# Tuning an antibody against adenosine deaminase

The target was adenosine deaminase from Gammaproteobacteria.

Target sequence, possibly a single domain: MNPLIKALPKVELHIHIEGTLEPDLMFSLAKRNKISLPYKNRDELKAAYQFTNLQSFLNLYYAGTNVLQTEEDFYDLTWSYIEKIHPQNVRHTELFFDPQTHTSRDIPIGVVIQGIHQALIQAQKQYHISSS

Starting antibody Fv, with each chain numbered sequentially: VH: QVQLQQSDAELVKPGASVKISCKASGYDILFSELHWVKQKPEQGLEWIGYIYPGNDKTKYNEKFKGKATLTADKSSSTAYMQLNSLTSEDSAVYFCKMSRHRYWGQGTTLTVSS VL: DIVMTQSQKFMSTSLGNRVSVTCKASQNILFFLAWFQQKPGQSPKTLIYSAKTRISGVPDRFTGSGSGTDFTLTINNVQSEDLAEYFCQQYAETPRTFGGGTKLEIK

This is the structural model for those sequences.
């Protein structure tokens, strides 16, 4: 890979923050919130991320959104994404979330917005990554 | 800046119950989890649990299930911790805190003595 | 439960020096680590969240580093007001657990 391409400033568009949840974070949040996952351990969850069809992707997506319970969880999710894109030299990101996925689980919309927003404020302060 | 003001020190007899308060100002507690922490002299810190006042969801350290009950009054921005069936092991300083905030409550000293 | 170990219970240093307080988790906790400062006779104050993120109002001389199981709080240019006990805490699993603390003395 060309080192110049890695150094280029980048923009990441149309990211659904719920879809950025990675295996280690999902497992940790499940443990923190005492939520059962349909995977026995971290290795099984990591193997499931090698999905080959839409249904297995959706199973992971919904398992992931189920572990998100608190303002802290949405902050940690967003911050994990920020920490992933910062070394890639991403300087701007366009983030979306699905309100009904969370409100249907009795999670107030203000919780979700507060967690994401505070992490984005910190990303601008610490890494100069802007967002929309 | 968030400020957390806790109720005054308590001296109680074994077997009694006590309710410690934590009033938040400068921030709407509906948006954050409020945590309770125990500190005995010379010993470290123990996490008791949290309450999210927005929907009254709670999470407890198993050690404190049955001992501590966390509640909140959204209208007064005040969280409460009730400690039941007190023994000398419950004598400690109890703090409230919010995630990612610099200042904790000032602490409430509980002394359980006959 | 995740055990958090601060192997040095006491540390001594001089003004202006650099000191590092270490914290080890019994299992991988990713970046779910916070650092607290408790000065004598006072309640704790939060210094660092997410392993490396300074809380607003905390001086730049406090830095956090590490991930996974090994974490460090570094205090550069130590000041007299840094006389305190320093605790780490994991918040990766319930129950959340604290390290045993490290008392920093200033000569």
């Amino acid at each position: 890979m060309n080192p110049l391409i890695k150094a280029l400033p980048k923009v990441e568009l149309h990211i659904h923050i719920e879809g950025t949840l990675e295996p280690d974070l999902m497992f940790s949040l499940a443990k923190r919130n005492k939520i059962s996952l349909p995977y026995k351990n971290r290795d099984e969850l990591k193997a499931a991320y090698q999905f080959t069809n839409l249904q297995s992707f959706l199973n992971l997506y919904y398992a992931g959104t189920n572990v998100l319970q608190t303002e802290e969880d949405f902050y940690d999710l967003t911050w994990s994404y920020i920490e992933k894109i910062h070394p890639q030299n991403v300087r701007h990101t366009e983030l979306f979330f699905d309100p009904q996925t969370h409100t249907s689980r009795d999670i107030p919309i203000g919780v979700v917005i507060q967690g994401i927003h505070q992490a984005l404020i910190q990303a601008q302060k610490q890494y100069h990554i802007s967002s929309s | 800046q968030v400020q957390l003001q806790q109720s005054d020190a308590e001296l109680v007899k074994p077997g009694a119950s006590v309710k410690i308060s934590c009033k938040a100002s400068g921030y709407d507690i509906l948006f954050s989890e409020l945590h309770w922490v125990k500190q005995k002299p010379e010993q470290g810190l123990e996490w008791i649990g949290y309450i999210y006042p927005g929907n009254d969801k709670t999470k407890y350290n198993e050690k404190f299930k049955g001992k501590a009950t966390l509640t909140a009054d959204k209208s007064s921005s005040t969280a409460y911790m009730q400690l039941n069936s007190l023994t000398s092991e419950d004598s400690a300083v109890y703090f409230c805190k919010m995630s990612r905030h610099r200042y904790w409550g000032q602490g409430t000293t509980l002394t359980v003595s006959s | 439960d995740i055990v958090m170990t601060q192997s040095q219970k006491f540390m001594s240093t001089s003004l202006g020096n650099r000191v590092s307080v270490t914290c080890k988790a019994s299992q991988n906790i990713l970046f779910f680590l916070a650092w607290f400062q408790q000065k004598p006779g006072q309640s704790p104050k939060t210094l660092i969240y997410s392993a490396k993120t300074r809380i607003s109002g905390v001086p730049d001389r406090f830095t956090g580093s590490g991930s996974g199981t090994d974490f460090t709080l570094t205090i550069n240019n130590v000041q007299s007001e840094d006389l305190a006990e320093y605790f780490c805490q994991q918040y990766a699993e319930t129950p959340r657990t604290f390290g045993g603390g490290t008392k920093l003395e200033i000569k």

Every structure and binding outcome here came from a structure prediction model, and none was measured in an experiment.

## Heavy-chain CDR3 and the target's Glu71 and Glu72

Round 1 made heavy-chain p.Arg100Tyr in the starting design, the first parent. The arginine had formed a salt bridge with the target's Glu71 and rested against its Tyr75. Predicted affinity decreased sharply, and the parent was kept. The tyrosine lay against target Glu72 and Tyr75, but a neutral ring cannot replace a charge pair, which probably explained much of the loss.

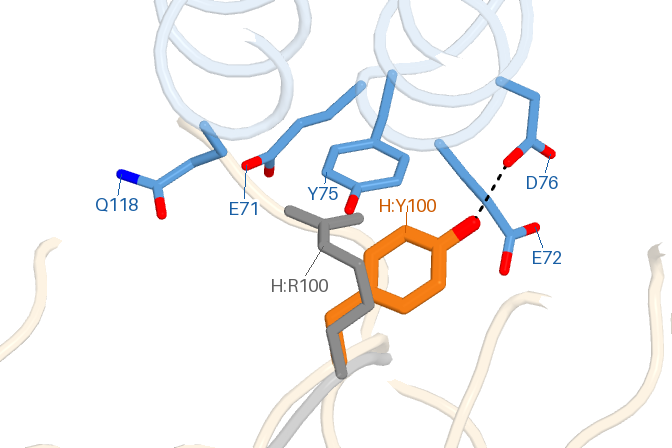
Heavy-chain p.Arg100Tyr, with the old side chain in gray, the new one in orange and target residues including Glu71, Glu72 and Tyr75 in blue. Here and below, any dashes link polar atoms that lie close in one sampled model; the text counts only contacts that most of the models share.

Next door, heavy-chain Ser99 had a hydrogen bond to target Glu72, and round 2 tried p.Ser99Tyr. Predicted affinity decreased, so the serine stayed. Tyrosine touched Glu72 and bonded to target Asp76 instead, while light-chain Tyr49 also lost its bond to Glu72. The ring may have been too large to hold a hydroxyl where serine had.

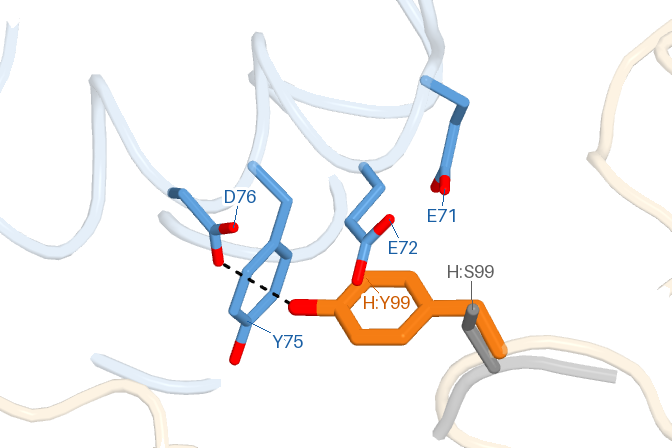
Heavy-chain p.Ser99Tyr beside target Glu71, Glu72, Tyr75 and Asp76.

## Heavy-chain CDR1 and light-chain CDR3

In round 3, heavy-chain p.Tyr27Gln replaced a residue that hydrogen-bonded to target Gln114. Predicted affinity was essentially unchanged, and the mutation was not adopted. Glutamine made no lasting contact with the target, suggesting that the original bond had contributed little.

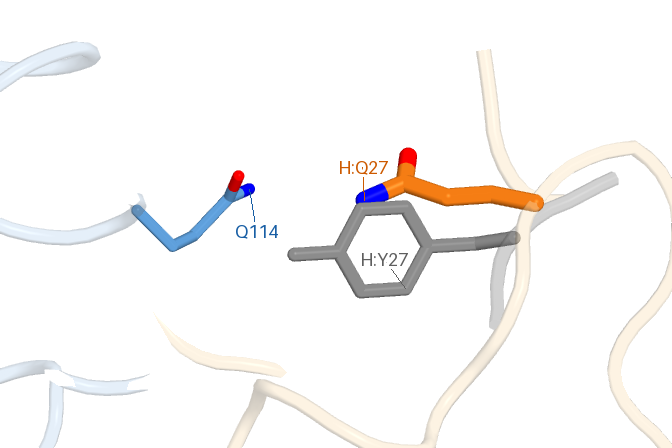
Heavy-chain p.Tyr27Gln with target Gln114.

Round 4 combined heavy-chain p.Tyr27Phe + p.Phe31Met with light-chain p.Ala92Phe. Tyr27 had bonded to target Gln114, Phe31 had lain against target Gly110 and Gln114, and Ala92 had only grazed target Ser28 and Arg32. A large decrease in predicted affinity ruled out the set. The model could not place the antibody reliably, so there were no new contacts to interpret, and no single mutation could be blamed.

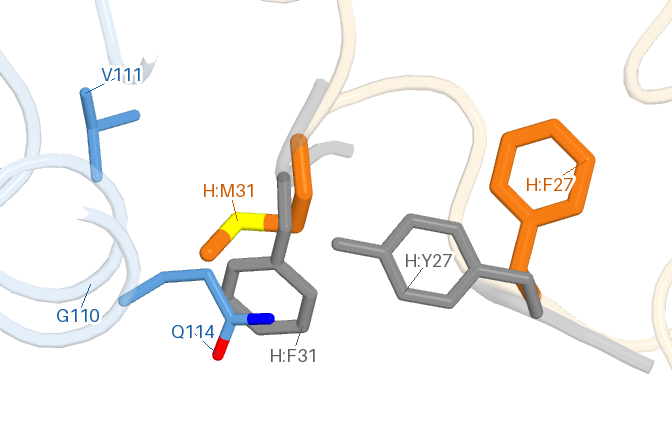
Heavy-chain p.Tyr27Phe + p.Phe31Met with target Gly110, Val111 and Gln114.

Round 5 changed only the alanine that brushed target Ser28 and Arg32, through light-chain p.Ala92Leu. Predicted affinity decreased steeply, and the parent stood. Leucine packed against Ser28 and light-chain Glu93 gained a salt bridge to target Lys31. However, target Lys34 lost its contact with light-chain Thr94 and ended up near another positive charge, heavy-chain Lys65. Extra bulk at position 92 may have shifted the antibody, an idea also consistent with round 4.

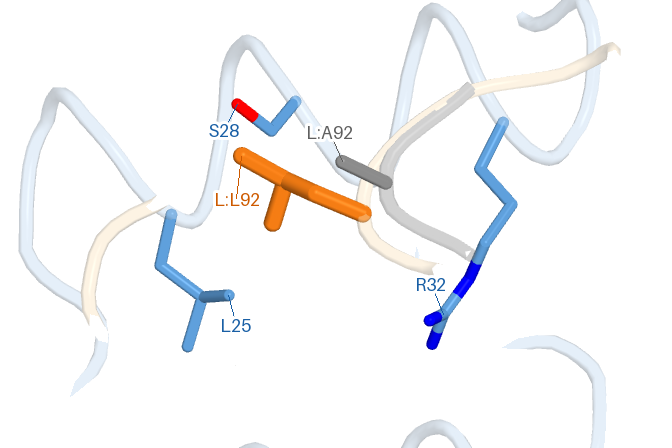
Light-chain p.Ala92Leu near target Leu25, Ser28 and Arg32.

## Polar residues in the CDR2 loops and light-chain CDR3

Light-chain p.Thr53His, in round 6, replaced a threonine that touched target Gln122 and hydrogen-bonded to target Gln126. The result was a large decrease in predicted affinity, and threonine was retained. Histidine reached the target's Tyr75, Trp79 and Gln122 and bonded to Tyr75, but the Gln126 bond disappeared, as did the one between heavy-chain Ser99 and target Glu72. The larger ring perhaps gained its contacts at the expense of the wider fit.

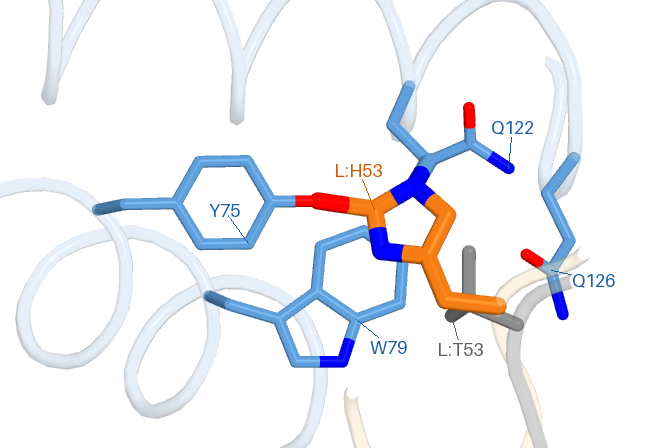
Light-chain p.Thr53His among target Tyr75, Trp79, Gln122 and Gln126.

Round 7 joined heavy-chain p.Asn55Ala to light-chain p.Thr94Phe + p.Arg96Asn. Asn55 had scarcely reached target Asp106, while Thr94 had bonded to the backbone of target Arg32 and leaned on target Lys34. Arg96 had formed a salt bridge with target Glu72, despite sitting near the positive Arg32. Predicted affinity decreased greatly, and all three were discarded. No dependable model of the complex emerged. Losing the salt bridge or the backbone bond was a plausible cause, but the effects could not be separated.

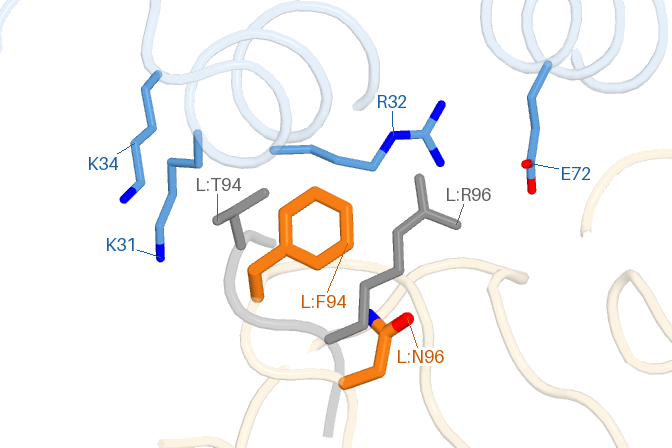
Light-chain p.Thr94Phe + p.Arg96Asn with target Lys31, Arg32, Lys34 and Glu72.

## The heavy chain across the acidic patch

Round 8 tested heavy-chain p.Glu33Leu. The glutamate had packed against target Thr70 and Glu72 and bonded to the backbone of target Glu71, placing its negative charge near both acids. Predicted affinity increased, and this design became the parent. Leucine kept the packing but gave up the backbone bond, and heavy-chain Lys57 lost a bond to target Gln69. Relief from charge repulsion apparently outweighed those losses, a reminder that a residue can make a hydrogen bond and still be a liability.

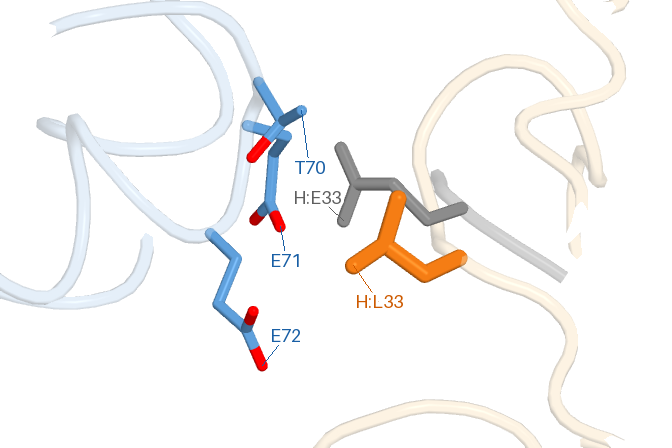
Heavy-chain p.Glu33Leu facing target Thr70, Glu71 and Glu72.

On this new parent, round 9 repeated heavy-chain p.Arg100Tyr, again removing the salt bridge to target Glu71 from a position that touched target Tyr75. Once more predicted affinity decreased sharply, and the arginine stayed. This time the model found no convincing placement for the antibody. Removing a nearby negative charge had evidently not made the positive one dispensable.

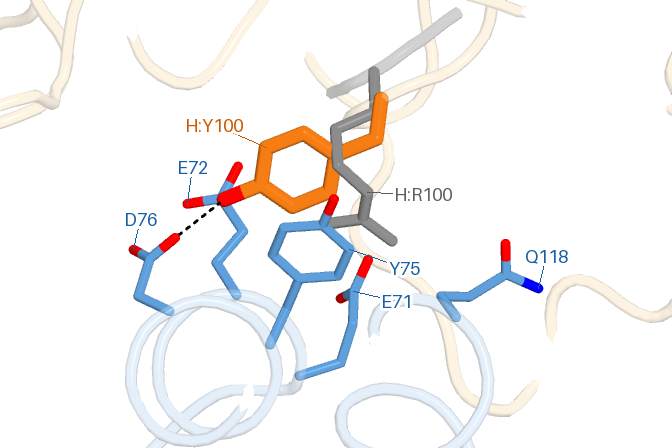
Heavy-chain p.Arg100Tyr in round 9, with target Glu71, Glu72 and Tyr75.

Round 10 tried heavy-chain p.Phe31Tyr + p.Ser32Thr + p.Arg100Tyr. In the parent, Phe31 met target Gly110 and Gln114, Ser32 had no stable partner, and Arg100 engaged target Glu71 and Tyr75. The trio decreased predicted affinity by a wide margin and was dropped. Tyr31 preserved the old packing, Thr32 bonded to Glu71, and Tyr100 bonded to target Asp76 while touching target Glu72 and Tyr75. Given rounds 1 and 9, the missing salt bridge was the likeliest cause.

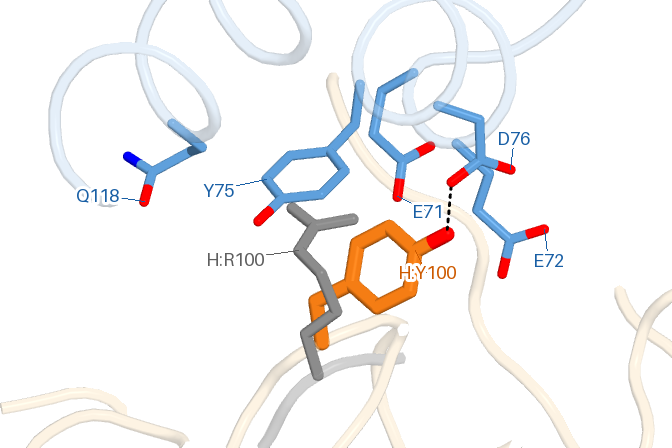
Heavy-chain p.Arg100Tyr in round 10, with target Glu71, Glu72, Tyr75 and Asp76.

## Around the target's Pro108 and Val111

Heavy-chain Tyr52 sat against target Val111, and round 11 introduced p.Tyr52Leu. An increase in predicted affinity made this the next parent. Leucine still touched Val111, but its neighbors adjusted. Heavy-chain Phe31 traded target Gln114 for Pro108, while heavy-chain Ser32 and His35 gained hydrogen bonds to target Gln114 and Glu72, respectively. Removing the bulky ring may have let the heavy chain settle more comfortably.

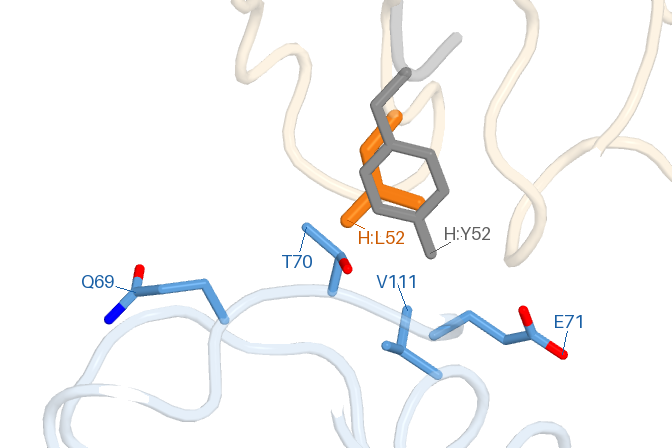
Heavy-chain p.Tyr52Leu with target Gln69, Thr70, Glu71 and Val111.

Round 12 brought together heavy-chain p.Asn55Tyr + p.Arg100Lys and light-chain p.Tyr91Phe. By now Asn55 bonded to the backbone of target Asp106 and touched target Pro108. Arg100 still held target Glu71 and Tyr75, and Tyr91 bonded through its own backbone to target Arg32. Predicted affinity decreased, leaving the parent in place.

Tyr55 kept only the Pro108 contact. Lys100 preserved the salt bridge and packing and added a bond to target Gln118, while Phe91 retained the backbone bond. Elsewhere, heavy-chain His35 and Ser99 both lost their bonds to target Glu72. The missing hydrogen bonds might have mattered, but this round could not assign the decrease to one mutation.

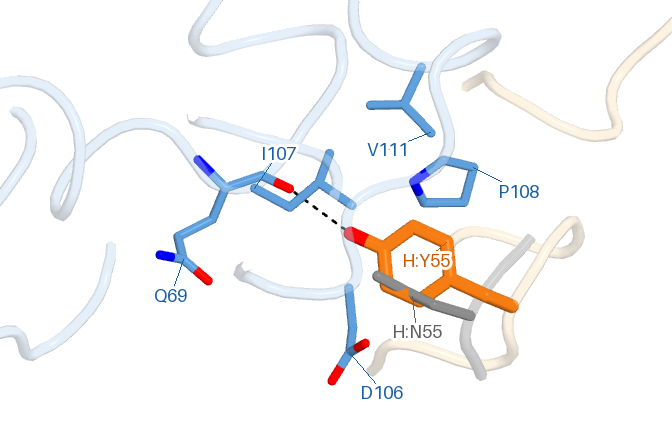
Heavy-chain p.Asn55Tyr near target Asp106, Ile107 and Pro108.

Round 13 paired heavy-chain p.Phe31Tyr with light-chain p.Leu30Ile + p.Phe32Leu. Phe31 had covered target Pro108, Gly110 and Val111. On the light chain, Leu30 had touched target Asp24 and Leu25, and Phe32 had touched target Leu25 and Asp76. Together the mutations increased predicted affinity, and all three passed into the parent.

Tyr31 and Ile30 kept their predecessors' partners, Leu32 kept only Asp76, and light-chain Thr94 gained packing against target Arg32. A subtle improvement in shape was possible, but the contacts did not clearly explain the gain or show which mutation supplied it.

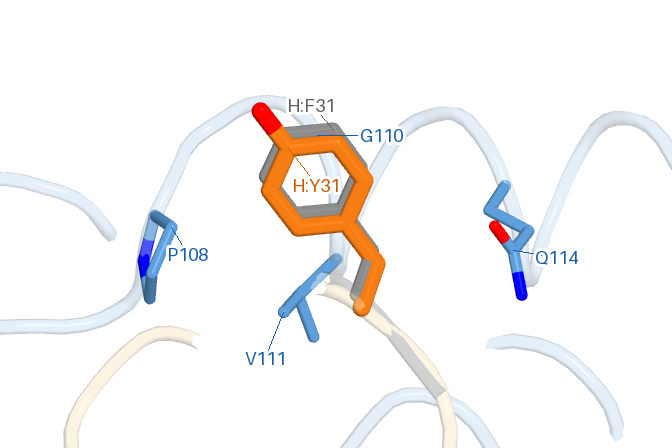
Heavy-chain p.Phe31Tyr with target Pro108, Gly110, Val111 and Gln114.

In round 14, heavy-chain p.Leu52Asn put a polar residue where leucine had rested on target Val111. Predicted affinity held roughly steady, and leucine remained. Asparagine only skimmed target Gln69, Thr70 and Val111. Heavy-chain Tyr31 shifted from target Pro108 to Gln114, and heavy-chain His35 lost its bond to target Glu72. This tolerance suggested that round 11 had owed more to removing tyrosine's bulk than to leucine's hydrophobic contact or the His35 bond.

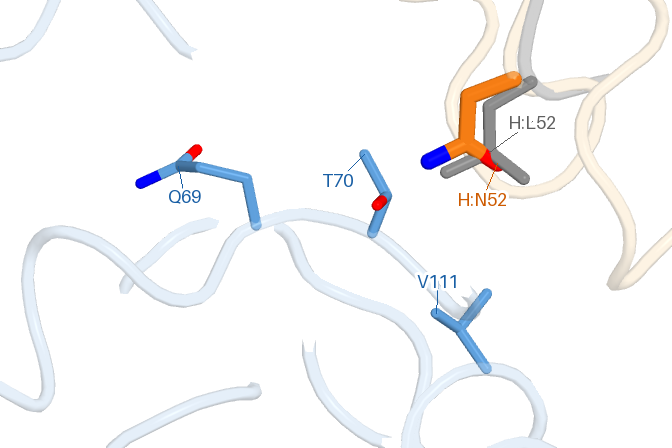
Heavy-chain p.Leu52Asn beside target Gln69, Thr70 and Val111.

## Light-chain CDR1 and CDR3

Light-chain p.Phe31Leu, in round 15, removed a ring that lay across target Asp76, Trp79 and Ser80. There was no appreciable change in predicted affinity, so the parent carried on. Leucine touched target Glu83 instead, and light-chain Lys52 formed a salt bridge with that same glutamate. The new interactions may have roughly repaid the lost aromatic packing.

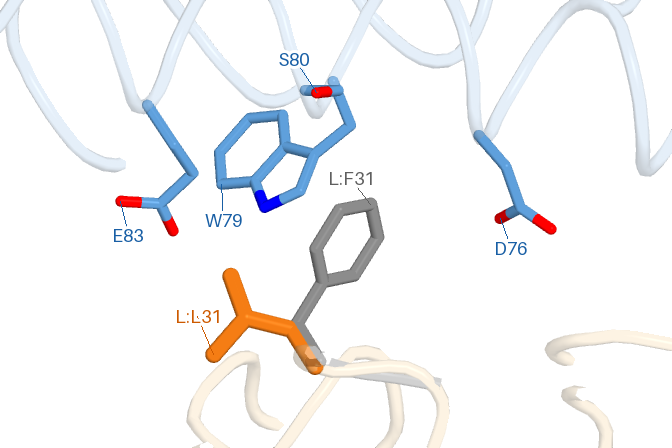
Light-chain p.Phe31Leu with target Asp76, Trp79, Ser80 and Glu83.

Round 16 made light-chain p.Asn28Ser at a residue whose backbone hydrogen-bonded to target Arg42. Predicted affinity stayed about level, and asparagine was kept. Serine had no persistent contact with the target, so the Arg42 bond was probably of little value.

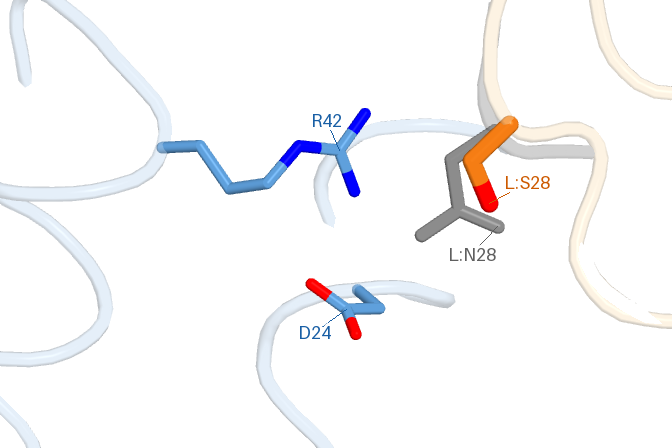
Light-chain p.Asn28Ser with target Asp24 and Arg42.

Round 17 tried light-chain p.Tyr91Phe alone, where the tyrosine's backbone bonded to target Arg32. The swap left predicted affinity much the same and was not carried forward. The bond survived, as expected for one that did not use the side-chain hydroxyl. Although the parent had changed since round 12, this pointed toward the heavy-chain mutations as the source of that earlier decrease.

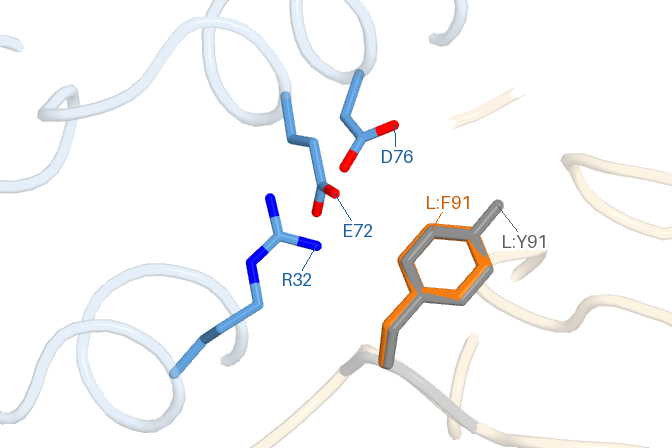
Light-chain p.Tyr91Phe near target Arg32, Glu72 and Asp76.

## The whole interface

The best design was the one from round 13, carrying heavy-chain p.Phe31Tyr + p.Glu33Leu + p.Tyr52Leu and light-chain p.Leu30Ile + p.Phe32Leu. Its predicted affinity had increased greatly over the start, and its interface was modelled with confidence.

Final design: VH: QVQLQQSDAELVKPGASVKISCKASGYDILYSLLHWVKQKPEQGLEWIGYILPGNDKTKYNEKFKGKATLTADKSSSTAYMQLNSLTSEDSAVYFCKMSRHRYWGQGTTLTVSS VL: DIVMTQSQKFMSTSLGNRVSVTCKASQNIIFLLAWFQQKPGQSPKTLIYSAKTRISGVPDRFTGSGSGTDFTLTINNVQSEDLAEYFCQQYAETPRTFGGGTKLEIK

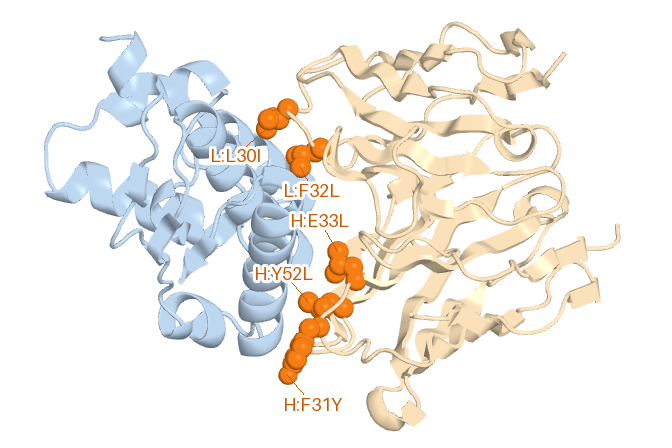
The final complex, with the target in pale blue, the antibody in pale orange and side chains that differ from the start as orange spheres.

Above all, the predictions favored a binder that complemented the target's acidic Glu71 and Glu72. That meant a positive side chain at heavy-chain 100, with arginine best supported, an uncharged leucine at heavy-chain 33, and a small hydrogen-bonding serine at heavy-chain 99. Light-chain Arg96 also paired with Glu72, and light-chain Thr94 held the backbone of target Arg32, though neither was tested alone.

Around that patch, the predictions favored moderate size. Leucine or asparagine suited heavy-chain 52, opposite target Val111. Tyrosine at heavy-chain 31 and branched hydrophobic residues at light-chain 30 and 32 were favored as a set. Heavy-chain 27 and light-chain 28, 31 and 91 each tolerated the single substitution tried there.

The predictions argued against a negative charge at heavy-chain 33, tyrosine at heavy-chain 52, 99 or 100, and bulkier replacements for light-chain Thr53 and Ala92. Several of those larger residues made new contacts while predicted affinity decreased, so matching this target's charge and shape appeared to matter more than touching more of its surface.